# Nanobody variants against a bacterial helix-turn-helix protein

The target was a bacterial helix-turn-helix domain-containing protein.

Target sequence: MPTSILTTDDLYDFKLELLRELKKLLQDKAPTAIKKYLKSAEVMEMLQISPGTLQNLRINGTLPYTKIGGIILYEYEEILRILQENKVAS

Starting nanobody (VHH) sequence: QVQLQESGGGLVQAGGSLRLSCTASGRTLSSISMGWFRQAPGKEREFVATVVPALGLTDYADSVKGRFTISRDNAKNTVYLQMNSLKPEDTAVYYCAANYFDGSRPPETRGYWGQGTQVTVSS

Modelled complex:
């Protein structure tokens, strides 16, 4: 484990800045409407779940997905919407 | 920032029990998931257990099912890992991990990690 003094907020800010710069480069030659997609590994890390559990969530319809050329992709905003609608008050 | 603090690690004999705790502190963020990972010396970090409250979901690695139980105390912003029937193979540094949602920023980062707590199971 890293014993980094870097906070996760610092990493979050850096990632957003990097994505902004990449988006600028891509938009010179890409459509203006870009949806963010996640692969299975990213969803598992985001939710901290096992591959078997992610498969069950796909099969039972809890997490919507798109399959393109054998690759399973999850639309980021759909995942956020589901989590926000089902948010447990604490 | 959110800070995660683990506690409850230690030395225990095989067959024994320990309960790990992880308390989140810092600015208020909506929790997406909280869970536990572990890393034994010379091995990659592996998933242990997680709770995803919005999905009504708890999940466990196969190696710990039936022996470990994850739970959450919302009032204390704390997640627990009750570890029963411990085996020497469970020896590792256990890390608490969490992802949070800030309504003003998308949760695109990997989230927050604790510093880890050592669990040693002797035979």
């Amino acid at each position: 484990m890293p014993t980094s003094i870097l906070t996760t907020d610092d990493l979050y800010d850096f990632k957003l800045e990097l994505l902004r710069e990449l988006k600028k480069l891509l938009q010179d030659k890409a459509p203006t409407a870009i949806k963010k997609y996640l692969k299975s590994a990213e969803v598992m890390e985001m939710l901290q779940i096992s591959p078997g559990t992610l498969q069950n969530l796909r099969i039972n319809g809890t997490l919507p997905y798109t399959k393109i050329g054998g690759i399973i992709l999850y639309e980021y905003e759909e995942i956020l919407r589901i989590l926000q609608e089902n948010k447990v008050a604490s | 920032q959110v800070q995660l603090q683990e506690s409850g690690g230690g030395l225990v004999q095989a067959g024994g029990s320990l309960r790990l705790s992880c308390t989140a502190s810092g600015r208020t963020l909506s929790s997406i998931s909280m869970g536990w990972f572990r890393q034994a010396p010379g091995k990659e970090r592996e998933f242990v257990a997680t709770v995803v409250p919005a999905l009504g979901l708890t999940d466990y690695a196969d190696s710990v099912k039936g022996r470990f139980t994850i739970s959450r105390d919302n009032a204390k912003n704390t997640v627990y890992l009750q570890m029963n029937s411990l085996k020497p193979e469970d020896t590792a540094v256990y890390y608490c991990a969490a992802n949070y949602f800030d309504g003003s920023r998308p949760p695109e980062t990997r989230g927050y990690w604790g510093q880890g707590t050592q669990v040693t199971v002797s035979s």

All structures and binding effects were computed rather than measured, and may be mistaken.

## V52->M

The binder mutation V52->M, in CDR2, was predicted to weaken binding relative to the starting design. Neither design could be placed reliably on the target, so no contact explained the cost of the longer side chain. The starting design remained the baseline.

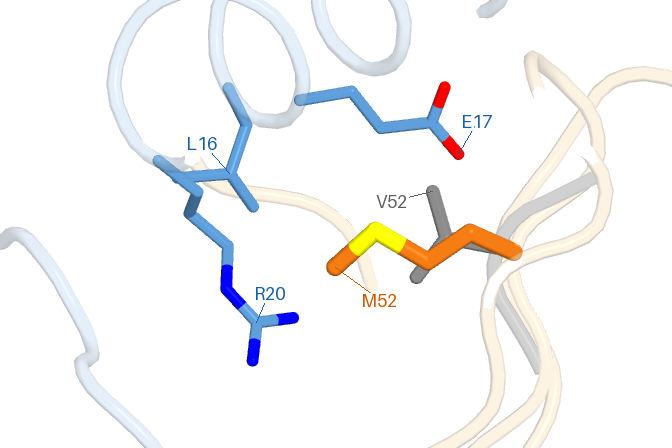
V52->M near target L16, E17 and R20, with the old binder laid onto the new pose (old side chain gray, new one orange, target residues blue). The close-ups each come from a single predicted structure, whose polar contacts are dashed; a bond that most other predictions lack is treated as absent in the text.

## L57->I and E108->G

With binder L57->I in CDR2 and E108->G in CDR3, the modelled interaction got stronger. A defined pose emerged, in which binder I57 made a hydrophobic contact with target L57 and binder G108 grazed target Y76 and L80. This comparison could not separate the two effects, and both mutations entered the baseline.

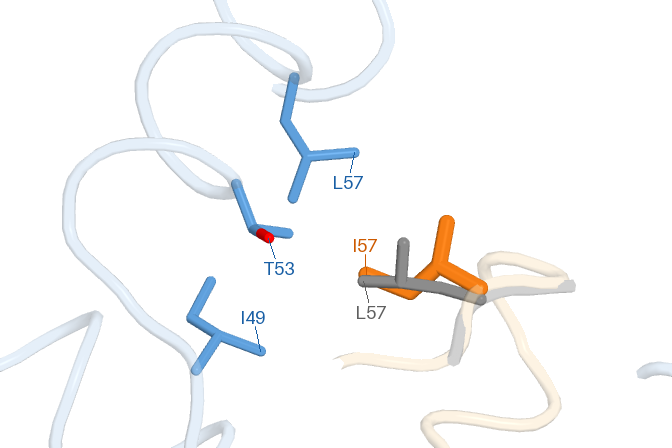
L57->I with target I49, T53 and L57.

## I32->P and F101->V

Combining I32->P in CDR1 with F101->V in CDR3 was predicted to be highly deleterious. Binder I32 had rested against target L83, and binder F101 against the helical residues L80, L83 and Q84, but the variant had no reliable pose. Proline may have distorted CDR1, or valine may have been too small to cover the helix surface. Neither was kept.

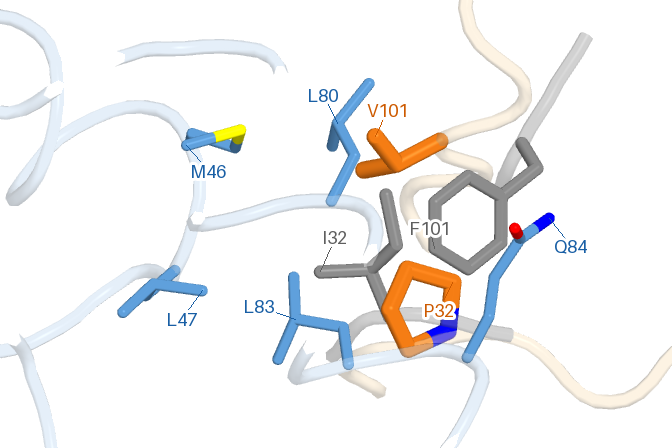
I32->P and F101->V laid onto the earlier pose, with target M46, L47, L80, L83 and Q84.

## M34->D

M34->D in CDR1 was predicted to destabilize the complex severely and was discarded. Binder M34 had only brushed target Q48, too little to explain why the variant lost its defined pose. This position usually points into a nanobody's core, so a buried charge may have disturbed the support for CDR1.

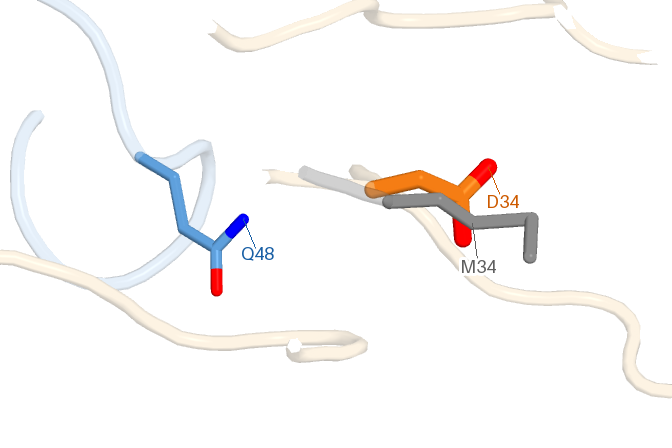
M34->D laid onto the earlier pose, with target Q48.

## G108->E

The CDR3 reversion G108->E was predicted to be neutral. Where glycine had grazed the target, glutamate lay against target Y76 and hydrogen-bonded to it, and binder F101 gained contact with target K87. These additions brought no net benefit, which suggested that L57->I accounted for the earlier improvement. The baseline kept G108.

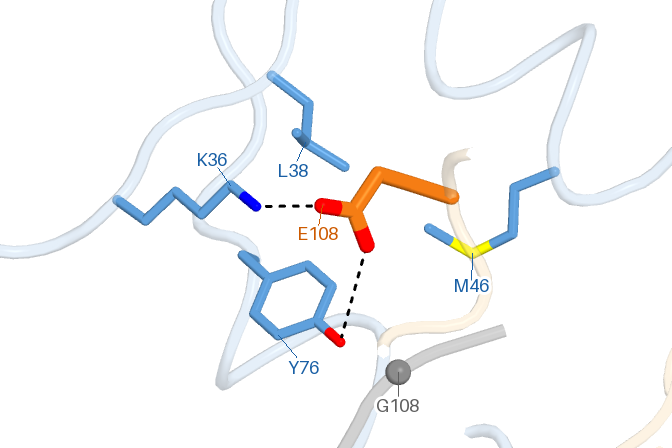
G108->E with target K36, L38, M46 and Y76, the old binder laid onto the new pose.

## S30->G and V52->F

The modelled interaction got much weaker with S30->G in CDR1 and V52->F in CDR2. Binder S30 had touched and hydrogen-bonded to target K87, and binder V52 had sat against target L47. The variant could not be placed with confidence and was dropped. Phenylalanine may have crowded a site suited to valine, although the more flexible glycine could also have contributed.

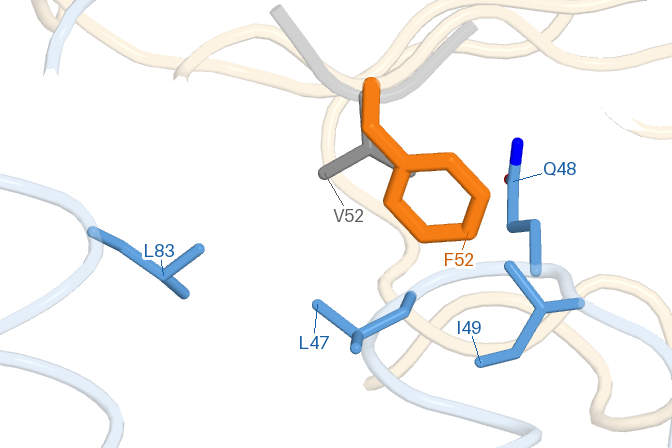
V52->F laid onto the earlier pose, with target L47, Q48, I49 and L83.

## F101->N and T109->S

Two CDR3 mutations, F101->N and T109->S, were together predicted to be very harmful and were not retained. Binder F101 had covered target L80, L83 and Q84, and binder T109 had contacted target M46. No dependable pose remained. Both mutations removed nonpolar surface that faced hydrophobic target side chains, a plausible cause of the loss.

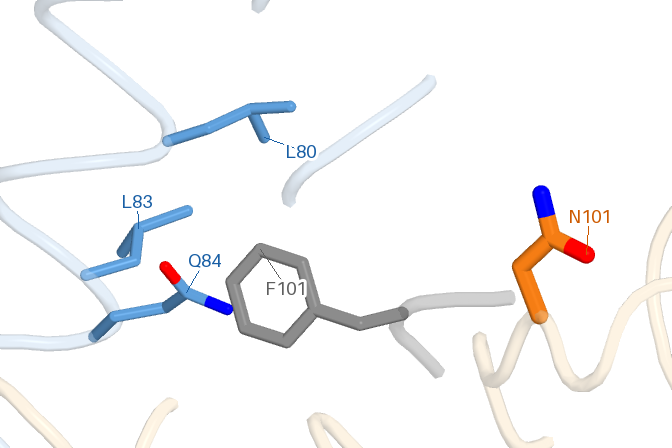
F101->N laid onto the earlier pose, with target L80, L83 and Q84.

## S30->R and R105->G

Pairing S30->R in CDR1 with R105->G in CDR3 left the modelled interaction about as strong as before, and the baseline stood. Binder residue 30 exchanged its hydrogen bond to target K87 for a glancing contact with V88. Binder R105 had lacked a steady partner, while G105 just reached target Y76. Elsewhere, binder I32 shifted from target L83 to M46, and binder D59 and P106 gained contacts with target I49 and K36, respectively.

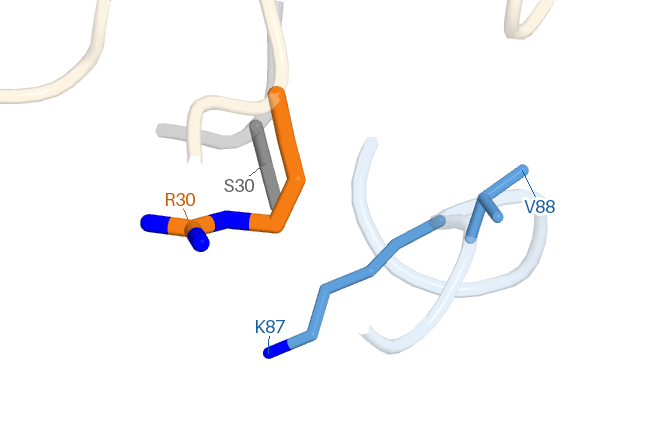
S30->R with target K87 and V88.

## S30->R

On its own, S30->R in CDR1 was predicted to strengthen binding and became part of the baseline. In place of serine's contacts with target K87, arginine lay along target Q84 and hydrogen-bonded to its backbone. A long side chain tipped with hydrogen-bond donors is well suited to reaching carbonyls near a helix end. The result implied that R105->G had offset this benefit, perhaps by loosening CDR3.

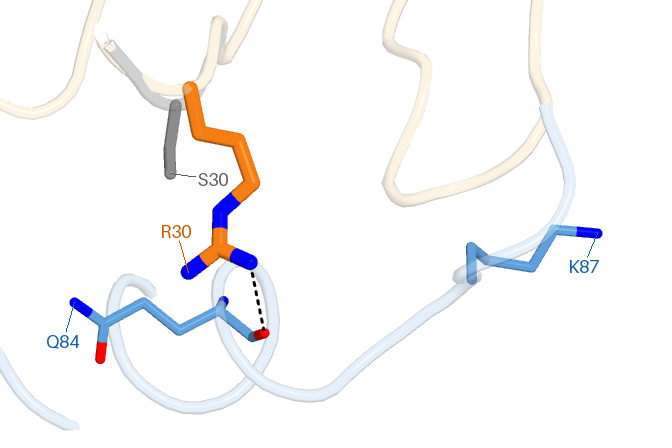
S30->R with target Q84 and K87.

## G108->D

G108->D in CDR3 was predicted to weaken binding sharply and was rejected. Aspartate found no stable partner. Binder T50 and N99 lost hydrogen bonds to target Q48, the backbone hydrogen bond to target Y76 passed from binder T109 to P107, and T109 gained contact with target M46. Since glutamate had been tolerated here, charge alone was an unlikely cause. The shorter aspartate may instead have shifted the loop without reaching Y76.

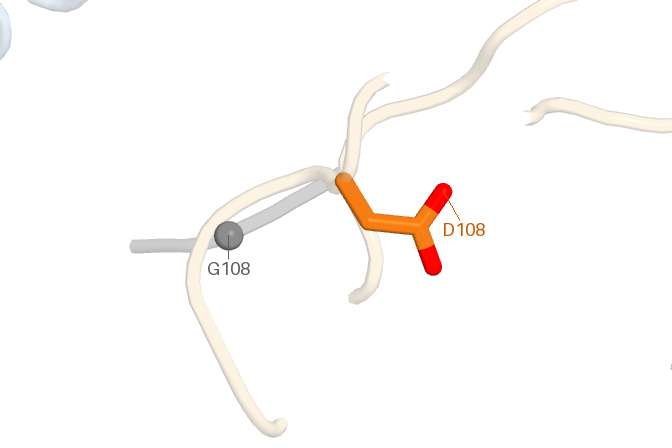
G108->D with the old binder laid onto the new pose and no target residue near enough to draw.

## L55->I and F101->W

A variant carrying L55->I in CDR2 and F101->W in CDR3 was predicted to destabilize the complex greatly. Binder L55 and F101 had both pressed against target L83, with F101 also covering L80 and Q84, whereas the variant's placement was uncertain. Both replacements were hydrophobic, so altered branching or added bulk probably spoiled the fit. The baseline was unchanged.

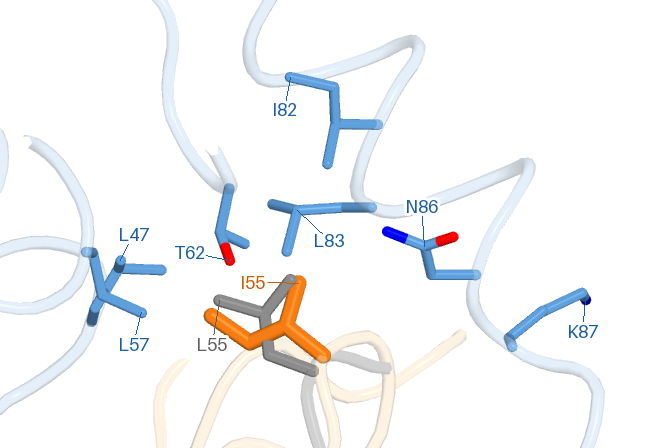
L55->I with target L47, L57, T62, I82, L83, N86 and K87.

## L55->E

The single CDR2 mutation L55->E was predicted to be strongly deleterious and was not adopted. Binder L55 had made a nonpolar contact with target L83, and the glutamate variant had no well-defined pose. Burying a carboxylate against this hydrophobic surface was probably too costly.

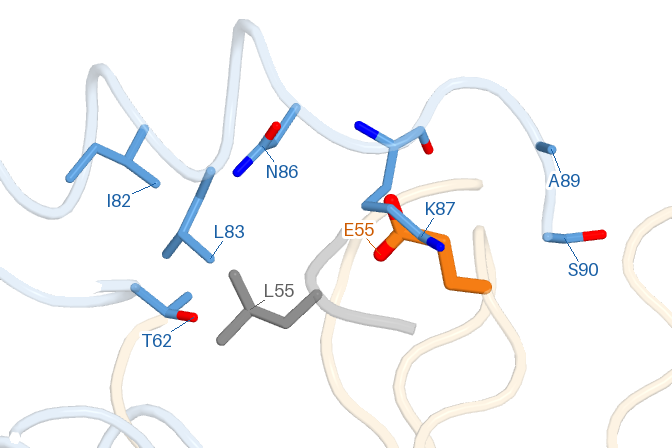
L55->E laid onto the earlier pose, with target residues including T62, I82, L83 and N86.

## I32->P and F101->L

When I32->P in CDR1 was paired with F101->L in CDR3, the modelled interaction got far weaker. The baseline's contacts from these positions to target L80, L83 and Q84 gave way to an unreliable pose, and the variant was discarded. Leucine thus did not rescue the pairing tried earlier with valine, but because both variants contained P32, the cost of changing F101 could not be isolated.

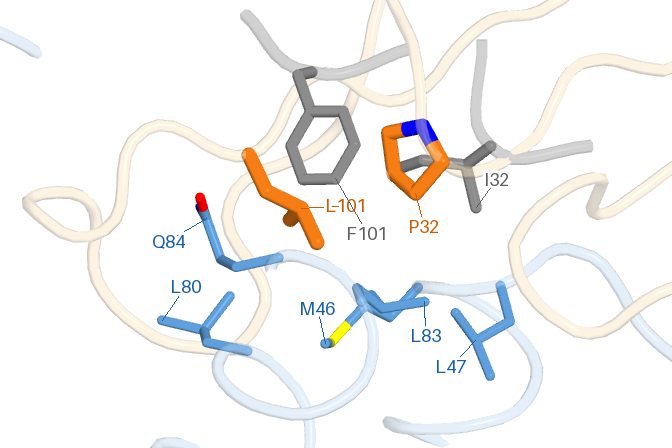
I32->P and F101->L with target M46, L47, L80, L83 and Q84.

## A97->Q

At the base of CDR3, A97->Q was predicted to be harmless but gave no advantage, so A97 stayed. Its backbone hydrogen bond to target Q48 became a marginal contact, and binder S33 lost its contacts with target M46 and Q48. Binder I32 moved from target L83 to M46, while the backbone of binder P107 gained a hydrogen bond to target Y76. The gains and losses apparently balanced.

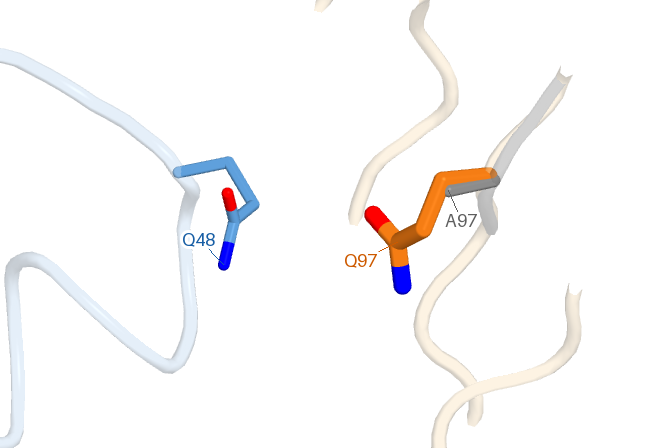
A97->Q with target Q48, the old binder laid onto the new pose.

## T109->H

T109->H in CDR3 was predicted to stabilize the complex and was carried forward. Threonine had touched target L80 and made a backbone hydrogen bond to target Y76. Histidine kept that bond, added a side-chain hydrogen bond to Y76, and nestled against target M46 and Y76. Its polar aromatic ring seemed well matched to this methionine and tyrosine pair. Binder R30 also gained a hydrogen bond to the backbone of target L83, and binder P106 met target E77.

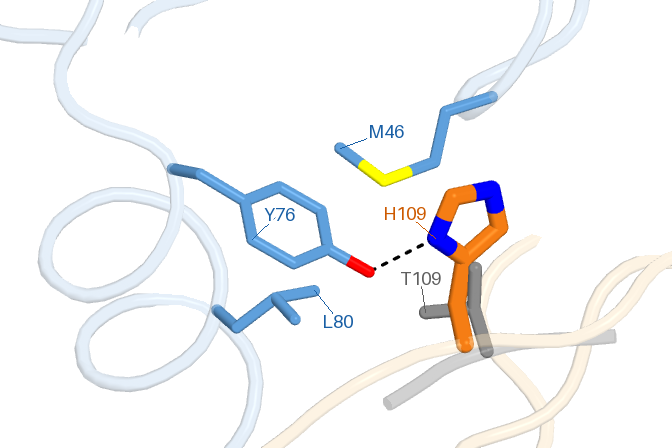
T109->H with target M46, Y76 and L80.

## A54->M

The CDR2 mutation A54->M was predicted to be harmful and was not kept. Methionine retained alanine's contact with target L83 and reached K87, but lost the backbone hydrogen bond to target N86. Binder R30 also lost its bond to the target L83 backbone and its packing against Q84. The larger side chain may have displaced the binder from this end of the helix.

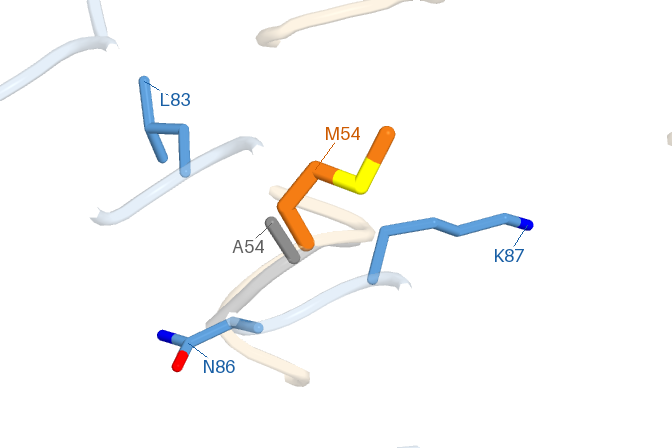
A54->M with target L83, N86 and K87.

## L55->F

L55->F in CDR2 was predicted to be neutral, and the baseline kept leucine. Binder L55 had contacted target L57 and L83, and phenylalanine extended this to target T62, L63 and I82. The site appeared to have room for a larger hydrophobic group, although the broader contact brought no clear gain.

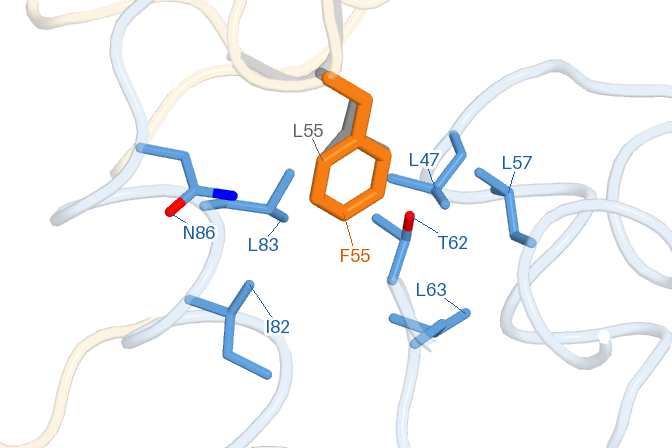
L55->F with target L47, L57, T62, L63, I82, L83 and N86.

## The resulting design and the target's preferences

The best design carried S30->R, L57->I, E108->G and T109->H. Its modelled interaction was far stronger than that of the starting design, although the interface was predicted with only moderate confidence.

Final sequence: QVQLQESGGGLVQAGGSLRLSCTASGRTLRSISMGWFRQAPGKEREFVATVVPALGITDYADSVKGRFTISRDNAKNTVYLQMNSLKPEDTAVYYCAANYFDGSRPPGHRGYWGQGTQVTVSS

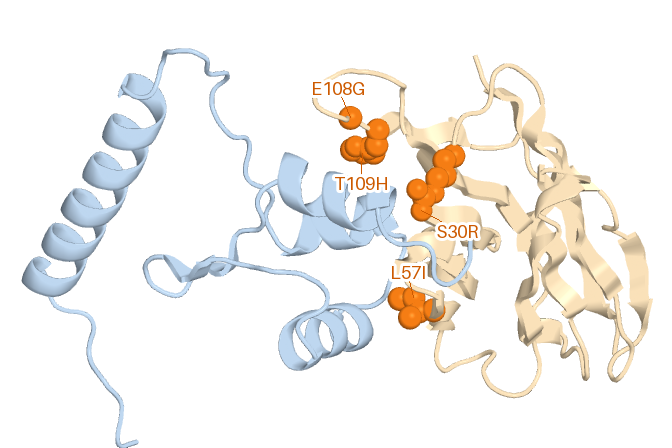
The whole final complex, with the target pale blue, the binder pale orange and side chains that differ from the start as orange spheres.

The predictions favored closely fitting hydrophobic side chains over the target's leucines. Binder I32, A54, L55 and F101 converged on target L83, binder F101 and P107 covered target L80, binder L55 and I57 met target L57, and binder V52 met target L47. Isoleucine appeared preferable to leucine at binder position 57, position 55 accepted leucine or phenylalanine, and position 54 did better with the small alanine than with methionine.

Around this patch, the models favored side chains that could both pack and hydrogen-bond: arginine at binder position 30, reaching the backbone of target L83, Q84 and N86, and histidine at 109, against target M46 and Y76. Binder S33, T50, D59 and N99 supplied further hydrogen bonds along the target segment from E45 to T53, but were never varied.

The predictions disfavored the binder mutations M34->D, L55->E, G108->D and A54->M, and probably also R105->G and larger residues at position 52. Every variant that changed I32 or F101 fared much worse, so keeping both was the safer choice, although neither was mutated alone. Extra contacts did not by themselves strengthen predicted binding, and were best sought without disturbing the existing hydrophobic fit and hydrogen bonds.